Designing a minibinder against a helix-turn-helix domain-containing protein

Target sequence: MDAMFEAFESLKQEIIQEVLSEVRKELADVKQTNQVSNKTIGVKEACEIIGMSRNPFMAIVKAGKIPYHMAGTHFRFDQRDIEYYKAKMKVKKKVKGISA

Starting binder: SYRFTINVRLRRKESGRELPIRIEIVGRKGADVARIYLEIGGKRFEYKLYMKVTKEALRNFAERLLDDLMRALYEKFDNIELNPELEEEEFPDN

A model of the two together, with the target as the first chain:
């Protein structure tokens, strides 16, 4: 196991845990359940959440970029994975620089 | 010097209120350490990232951190929307 990889992962987790702690404090004034509900959804609802038509969405799924499982012949998704992928698609990348 | 800035605006769906989450990763080319600054909720935290500082190494760390952060937020909290931004900047030392 790569010790440098583990050190980087450990630091990332430390930062993420601080963020989660501060977000929890910020959300404490809202009535919140004691845990996040895990909702399983189909292709139609996933497309609606992501804002994508079925064909391009399924191409992403079949490329292995979105986790799924099968219920018979139907694709099923964890809504949290769909929300995460939606946010990932929205990442705005900017390059600024003044070279000296 | 290189700076990678993660800005994630976390919006509560019920109220529309936003909590900005800002993470800056700053390092001098060729150094053995970069610094990470987290600003959230009016608080500031500082971390050290021990690595040989290159633009690509900092970019990879920033991109993975953003990905992992967004995943963790959606795993932990309901009724939120994330609006992420990643900014890359190169500037003179001093």
């Amino acid at each position: 196991m790569d010790a440098m990889f583990e050190a980087f992962e450990s630091l990332k987790q430390e930062i993420i845990q601080e963020v989660l702690s501060e977000v929890r404090k910020e959300l404490a004034d809202v009535k919140q359940t004691n845990q996040v509900s895990n909702k399983t959804i189909g292709v139609k609802e996933a497309c609606e959440i992501i804002g994508m038509s079925r064909n391009p969405f399924m191409a992403i799924v079949k490329a292995g970029k979105i986790p799924y499982h099968m219920a018979g012949t139907h694709f099923r998704f964890d809504q949290r994975d769909i929300e995460y992928y939606k946010a990932k698609m929205k990442v705005k990348k900017k390059v600024k620089g003044i070279s000296a | 010097s290189y700076r990678f800035t993660i800005n994630v605006r976390l919006r509560r769906k019920e109220s529309g209120r936003e909590l900005p989450i800002r993470i800056e990763i700053v390092g001098r080319k060729g150094a053995d350490v970069a610094r990470i600054y987290l600003e959230i909720g009016g608080k500031r935290f500082e971390y050290k990232l021990y690595m040989k500082v290159t633009k690509e190494a900092l970019r990879n760390f920033a991109e993975r951190l953003l990905d992992d952060l967004m995943r963790a937020l959606y795993e932990k909290f309901d009724n939120i929307e994330l609006n992420p931004e990643l900014e890359e900047e190169e500037f003179p030392d001093n």

All structures and binding effects described here are computed, not measured.

Does mutating the binder's Arg12 to Asn and Phe77 to Tyr improve binding, or is it a liability?

Result: Neither; it is predicted to be neutral. Asn12 trades a salt bridge with target Asp29 for a hydrogen bond. Tyr77, in a loop, keeps target Val23 but leaves Arg24 and Leu27 for Val30 and Gln32. The starting design stays.

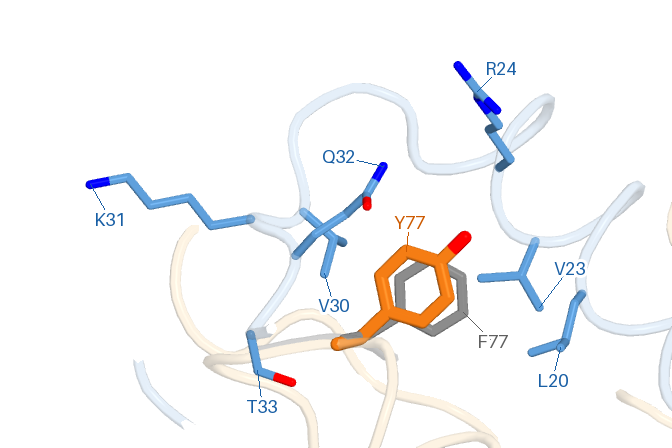
Phe77 to Tyr, with the old side chain gray, the new one orange, and target residues including Val23, Val30 and Gln32 blue. Here and below, any dashes link polar atoms that lie close in one sampled model; a bond that most other predictions lack is treated as absent in the text.

Do Glu63 to Arg, Ala72 to Leu, Phe77 to Trp and Phe91 to Tyr together hurt or help?

Result: They hurt predicted binding and are dropped. In the binder's helix, Arg63 loses the salt bridge to target Lys93, and position 72 switches from target Leu20 to Ile16. Trp77 keeps its partners, while Tyr91 only grazes the target. Charge reversal or added bulk could be responsible.

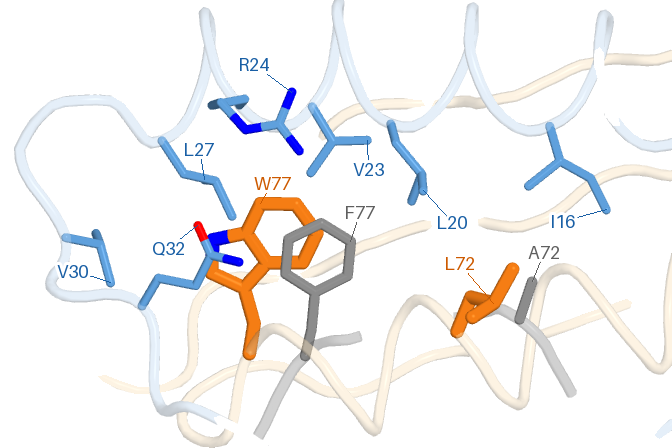
Phe77 to Trp and Ala72 to Leu, with target Ile16, Leu20, Val23 and Leu27.

Would swapping the best design so far for a mutant with Tyr47 to Arg and Phe77 to Leu improve our hit?

Result: No, the prediction is a lateral change. Arg47 gives up packing against target Glu14 and Ile15 but forms a salt bridge with Glu18, and Leu77 makes only light contact. The new charge pair may offset the lost packing.

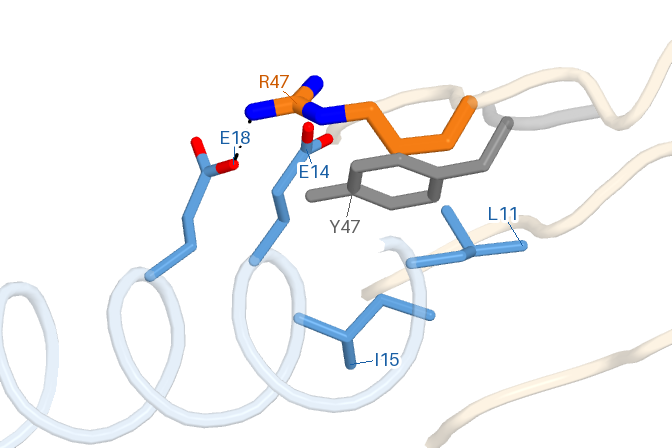
Tyr47 to Arg, with target Leu11, Glu14, Ile15 and Glu18.

What do Tyr47 to His, Lys48 to Phe, Leu49 to Pro and Glu81 to Asp mean for target engagement?

Result: Probably no change in modelled engagement. On the binder's fourth strand, His47 retains tyrosine's packing and adds a hydrogen bond to target Glu18, Phe48 finds no steady partner, and Pro49 loses target Phe8. Asp81 forfeits the salt bridge to target Lys90 and lies near the like-charged Glu83. The contacts do not explain why this costs so little.

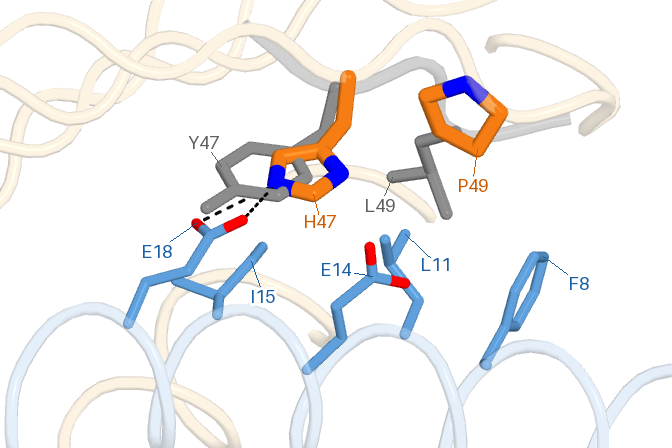
Tyr47 to His and Leu49 to Pro, with target Phe8, Leu11 and Glu18.

What happens to binding if we introduce Ile21 to Ser and Phe91 to Met?

Result: Predicted binding stays put. The small, polar Ser21 loses contact with target Val19, perhaps tolerably because binder Leu38, Ile40 and Leu69 still cover it. Position 91 has no lasting contact before or after.

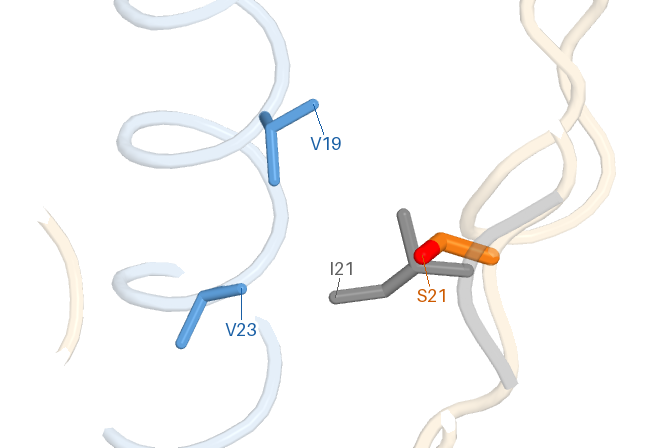
Ile21 to Ser, with target Val19 and Val23.

If we introduce Leu10 to Val, Arg12 to Asn, Arg64 to Asp and Glu85 to Ser, should the binder improve?

Result: No, expect no meaningful change. On the first strand, position 10 moves from target Val23 to Leu27, and Asn12 again hydrogen-bonds to target Asp29. Position 64 still only brushes target Lys12. Ser85 loses a salt bridge to target Lys94, which appears dispensable.

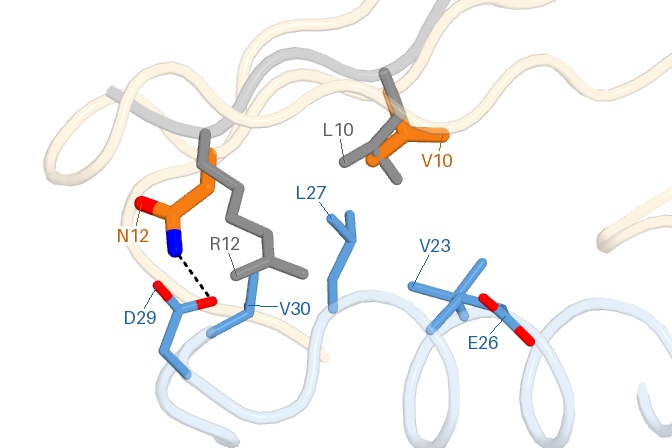
Arg12 to Asn and Leu10 to Val, with target Val23, Leu27 and Asp29.

Do Lys48 to Ile and Leu65 to Tyr improve binding, or are they a liability?

Result: Neither; the computed effect is neutral. Position 48 remains peripheral. Tyr65 adds target Ile15 to its contacts with Lys12 and Ile16, but binder Phe61 loses target Leu11, so the larger ring may simply redistribute packing.

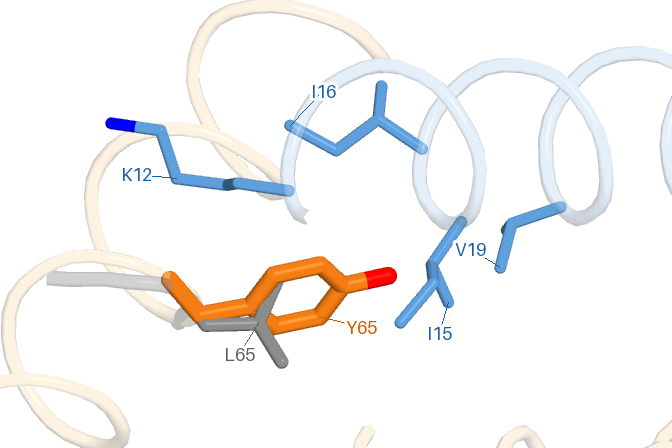
Leu65 to Tyr, with target Lys12, Ile15 and Ile16.

Do Phe45 to Glu, Leu73 to Asp, Glu85 to Asp and Glu89 to Arg hurt or help?

Result: They hurt predicted binding badly. The mutant cannot be placed reliably, so only the old contacts offer clues. Phe45 lies against target Glu18 and Glu22, and Glu89 against target Lys96, so both replacements could meet like charges. Asp73 would bring a charge to the target's nonpolar Leu20, while Asp85 shortens the partner of target Lys94.

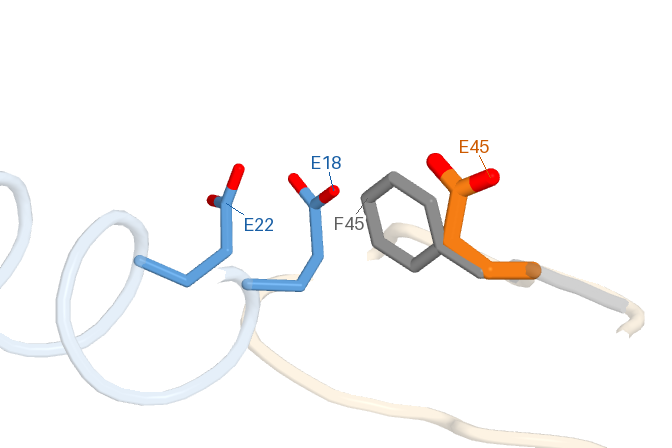
Phe45 to Glu, laid onto the earlier design's pose, with target Glu18 and Glu22.

Would a mutant with Met70 to Tyr and Pro84 to Met improve on the best design so far?

Result: No, it is a predicted setback. Tyr70 keeps target Ala87 but loses Tyr84. On the binder's fifth strand, Met84 loses proline's close packing against target Lys90 and Val91 and the backbone hydrogen bond to Lys92. Either substitution may fit poorly.

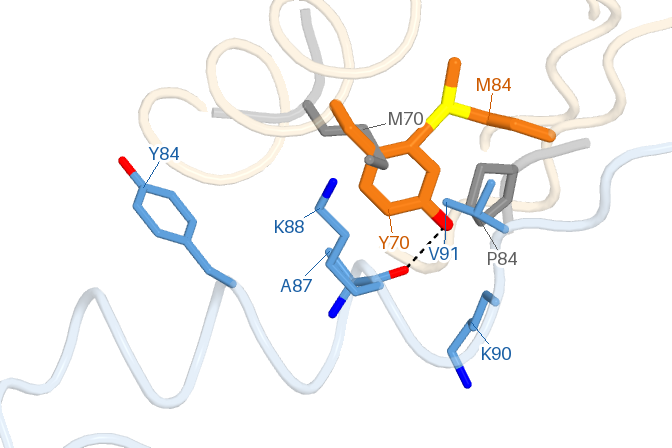
Met70 to Tyr and Pro84 to Met, with target Tyr84, Ala87, Lys90 and Val91.

How would Glu63 to Asp, Arg71 to His, Ala72 to Phe and Leu73 to Arg affect engagement?

Result: Weaker engagement is predicted. Asp63 preserves the salt bridge to target Lys93, and Phe72 still meets target Leu20. However, His71 hardly reaches target Tyr84, and the charged Arg73 abandons target Leu20. Poorer packing along the binder's helix is a plausible cause.

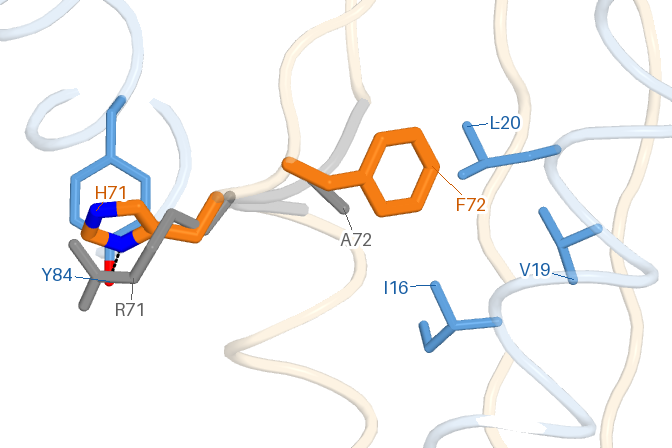
Ala72 to Phe and Arg71 to His, with target Leu20 and Tyr84.

Suppose we introduce Phe45 to Tyr and Tyr47 to Ile: what happens to binding?

Result: It is expected to stay put. Tyr45 replaces packing against target Glu22 with a hydrogen bond. Ile47 loses target Glu14 but retains the nonpolar Leu11 and Ile15, suggesting that a ring is optional here. The starting design is still the best design so far.

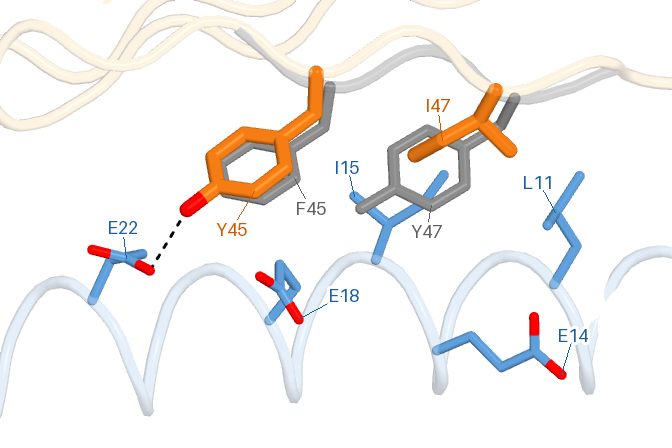
Tyr47 to Ile and Phe45 to Tyr, with target Leu11, Ile15, Glu18 and Glu22.

Should we expect Arg12 to Ala and Lys76 to Asn to improve the binder?

Result: Yes, improvement is expected, and both mutations carry forward. Lys76, at the end of the binder's helix, sits near the similarly positive target Arg24. Asn76 instead hydrogen-bonds to it and rests against target Leu20. Ala12 gives up the salt bridge to target Asp29. Relief of repulsion may explain the gain, though neither mutation is tested alone.

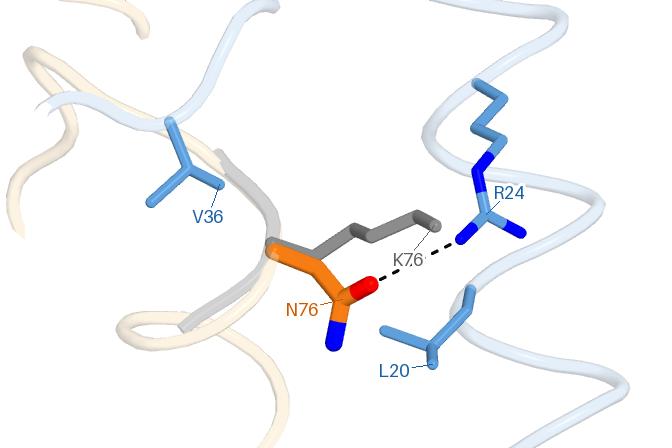
Lys76 to Asn, with target Leu20, Arg24 and Val36.

Do Asp67 to Met, Leu69 to Phe, Ala72 to Leu and Asn83 to Pro improve binding, or are they a liability?

Result: They are a large predicted liability and are discarded. Met67 exchanges a salt bridge with target Lys88 for contact with Tyr84, and Pro83 loses the hydrogen bond to target Lys90. Phe69 loses target Ile16, which Leu72 now contacts. Crowding along the helix and lost polar bonds could both contribute.

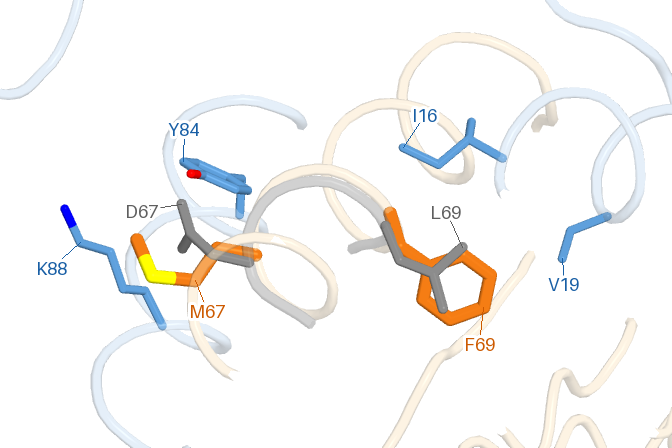
Asp67 to Met and Leu69 to Phe, with target Ile16, Val19, Tyr84 and Lys88.

Do Lys55 to Arg, Asp67 to Leu, Tyr74 to Val and Glu85 to Ser hurt or help?

Result: They help predicted binding, and all four are kept. Leu67 lies against target Lys88 in place of the salt bridge. The smaller Val74 retains target Glu83 and Tyr84 but releases Ala87, which binder Leu82 picks up. Arg55 skims target Val95, and Ser85 stays against target Lys92. Better nonpolar packing may be the reason, but no single mutation can take the credit.

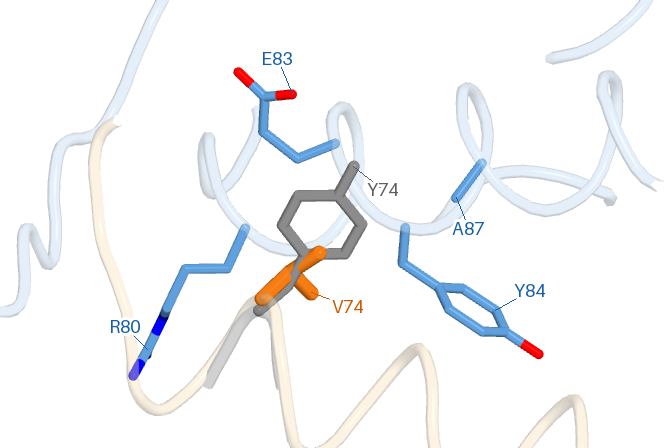
Tyr74 to Val, with target Glu83, Tyr84 and Ala87.

Would adding Arg17 to Phe and Ile21 to Leu improve the best design so far?

Result: No, it is a computed setback. On the second strand, Phe17 gains packing against target Glu26, Leu27 and Val30, while Leu21 loosens from target Val19. The whole binder shifts, losing its salt bridge to target Lys93 and its helix contact with Val91. These distant losses may outweigh the local gain.

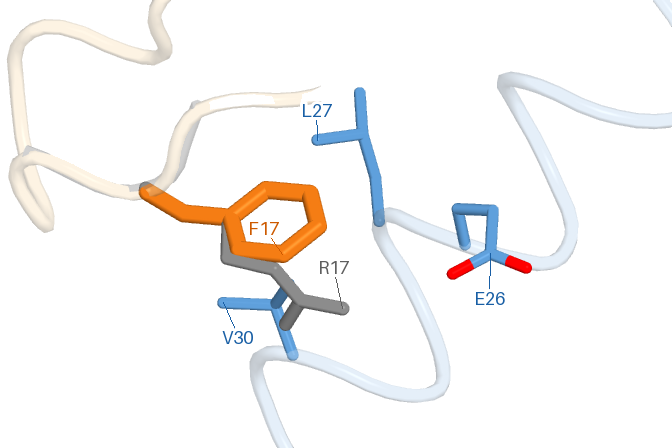
Arg17 to Phe, with the old binder laid onto the new pose beside target Glu26, Leu27 and Val30.

What consequence would you predict for engagement from Met51 to Val and Leu69 to Ile?

Result: No real change is predicted, and neither is kept. Val51 preserves the loop's contact with target Phe8. Ile69 loses target Val19 and only brushes Ile16, while binder Leu65 moves from target Ile16 to Ile15. This nonpolar surface seems to tolerate some repacking.

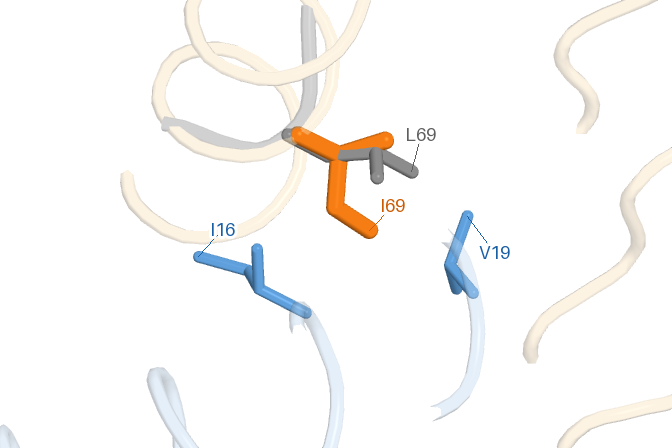
Leu69 to Ile, with target Ile16 and Val19.

What happens to binding with Met70 to Leu and Glu75 to Met?

Result: Predicted binding increases, and both are kept. Leu70 holds target Tyr84 and Ala87 while losing Val91. Met75 settles against target Arg80, which the glutamate scarcely reaches. Arginine's long side chain offers a packing surface, which may explain the gain, although the binder also repacks around target Met4 and Phe8.

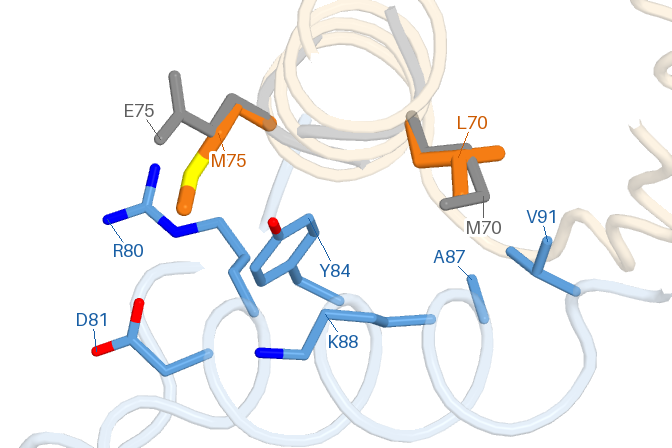
Met70 to Leu and Glu75 to Met, with target Arg80, Tyr84 and Ala87.

This last mutant is the best overall, with a confidently modelled interface and far better predicted binding than the start. It carries Ala12, Arg55, Leu67, Leu70, Val74, Met75, Asn76 and Ser85.

Final binder: SYRFTINVRLRAKESGRELPIRIEIVGRKGADVARIYLEIGGKRFEYKLYMKVTREALRNFAERLLLDLLRALVMNFDNIELNPSLEEEEFPDN

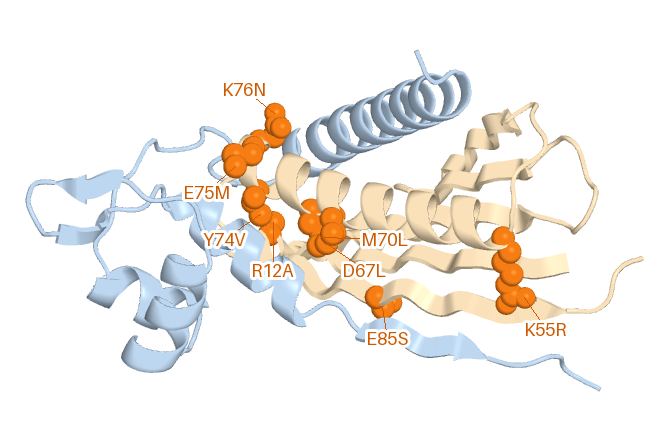
The final complex, with the target pale blue, the binder pale orange, and side chains that differ from the start as orange spheres.

The predictions favor a binder that covers three target surfaces. The helix running through target Phe8 to Leu27 takes largely nonpolar side chains, including binder Leu38, Phe45, Phe61, Leu65, Leu69 and Phe77, with neutral, polar Asn76 beside target Arg24. Binder positions 47 and 77 accept several alternatives. The helix spanning target Arg80 to Lys88 suits aliphatic side chains at binder positions 67, 70, 74 and 75, despite its charges. The strand from target Lys92 to Lys96 pairs backbone to backbone with binder Pro84, Leu86 and Glu88, supported by acidic side chains at binder positions 63 and 87.

The predictions disfavor bulk at binder position 72, charge at 73, an acid at 45, and replacing Asn83 or Pro84. Each caution is an inference, because each comes from mutants carrying several changes.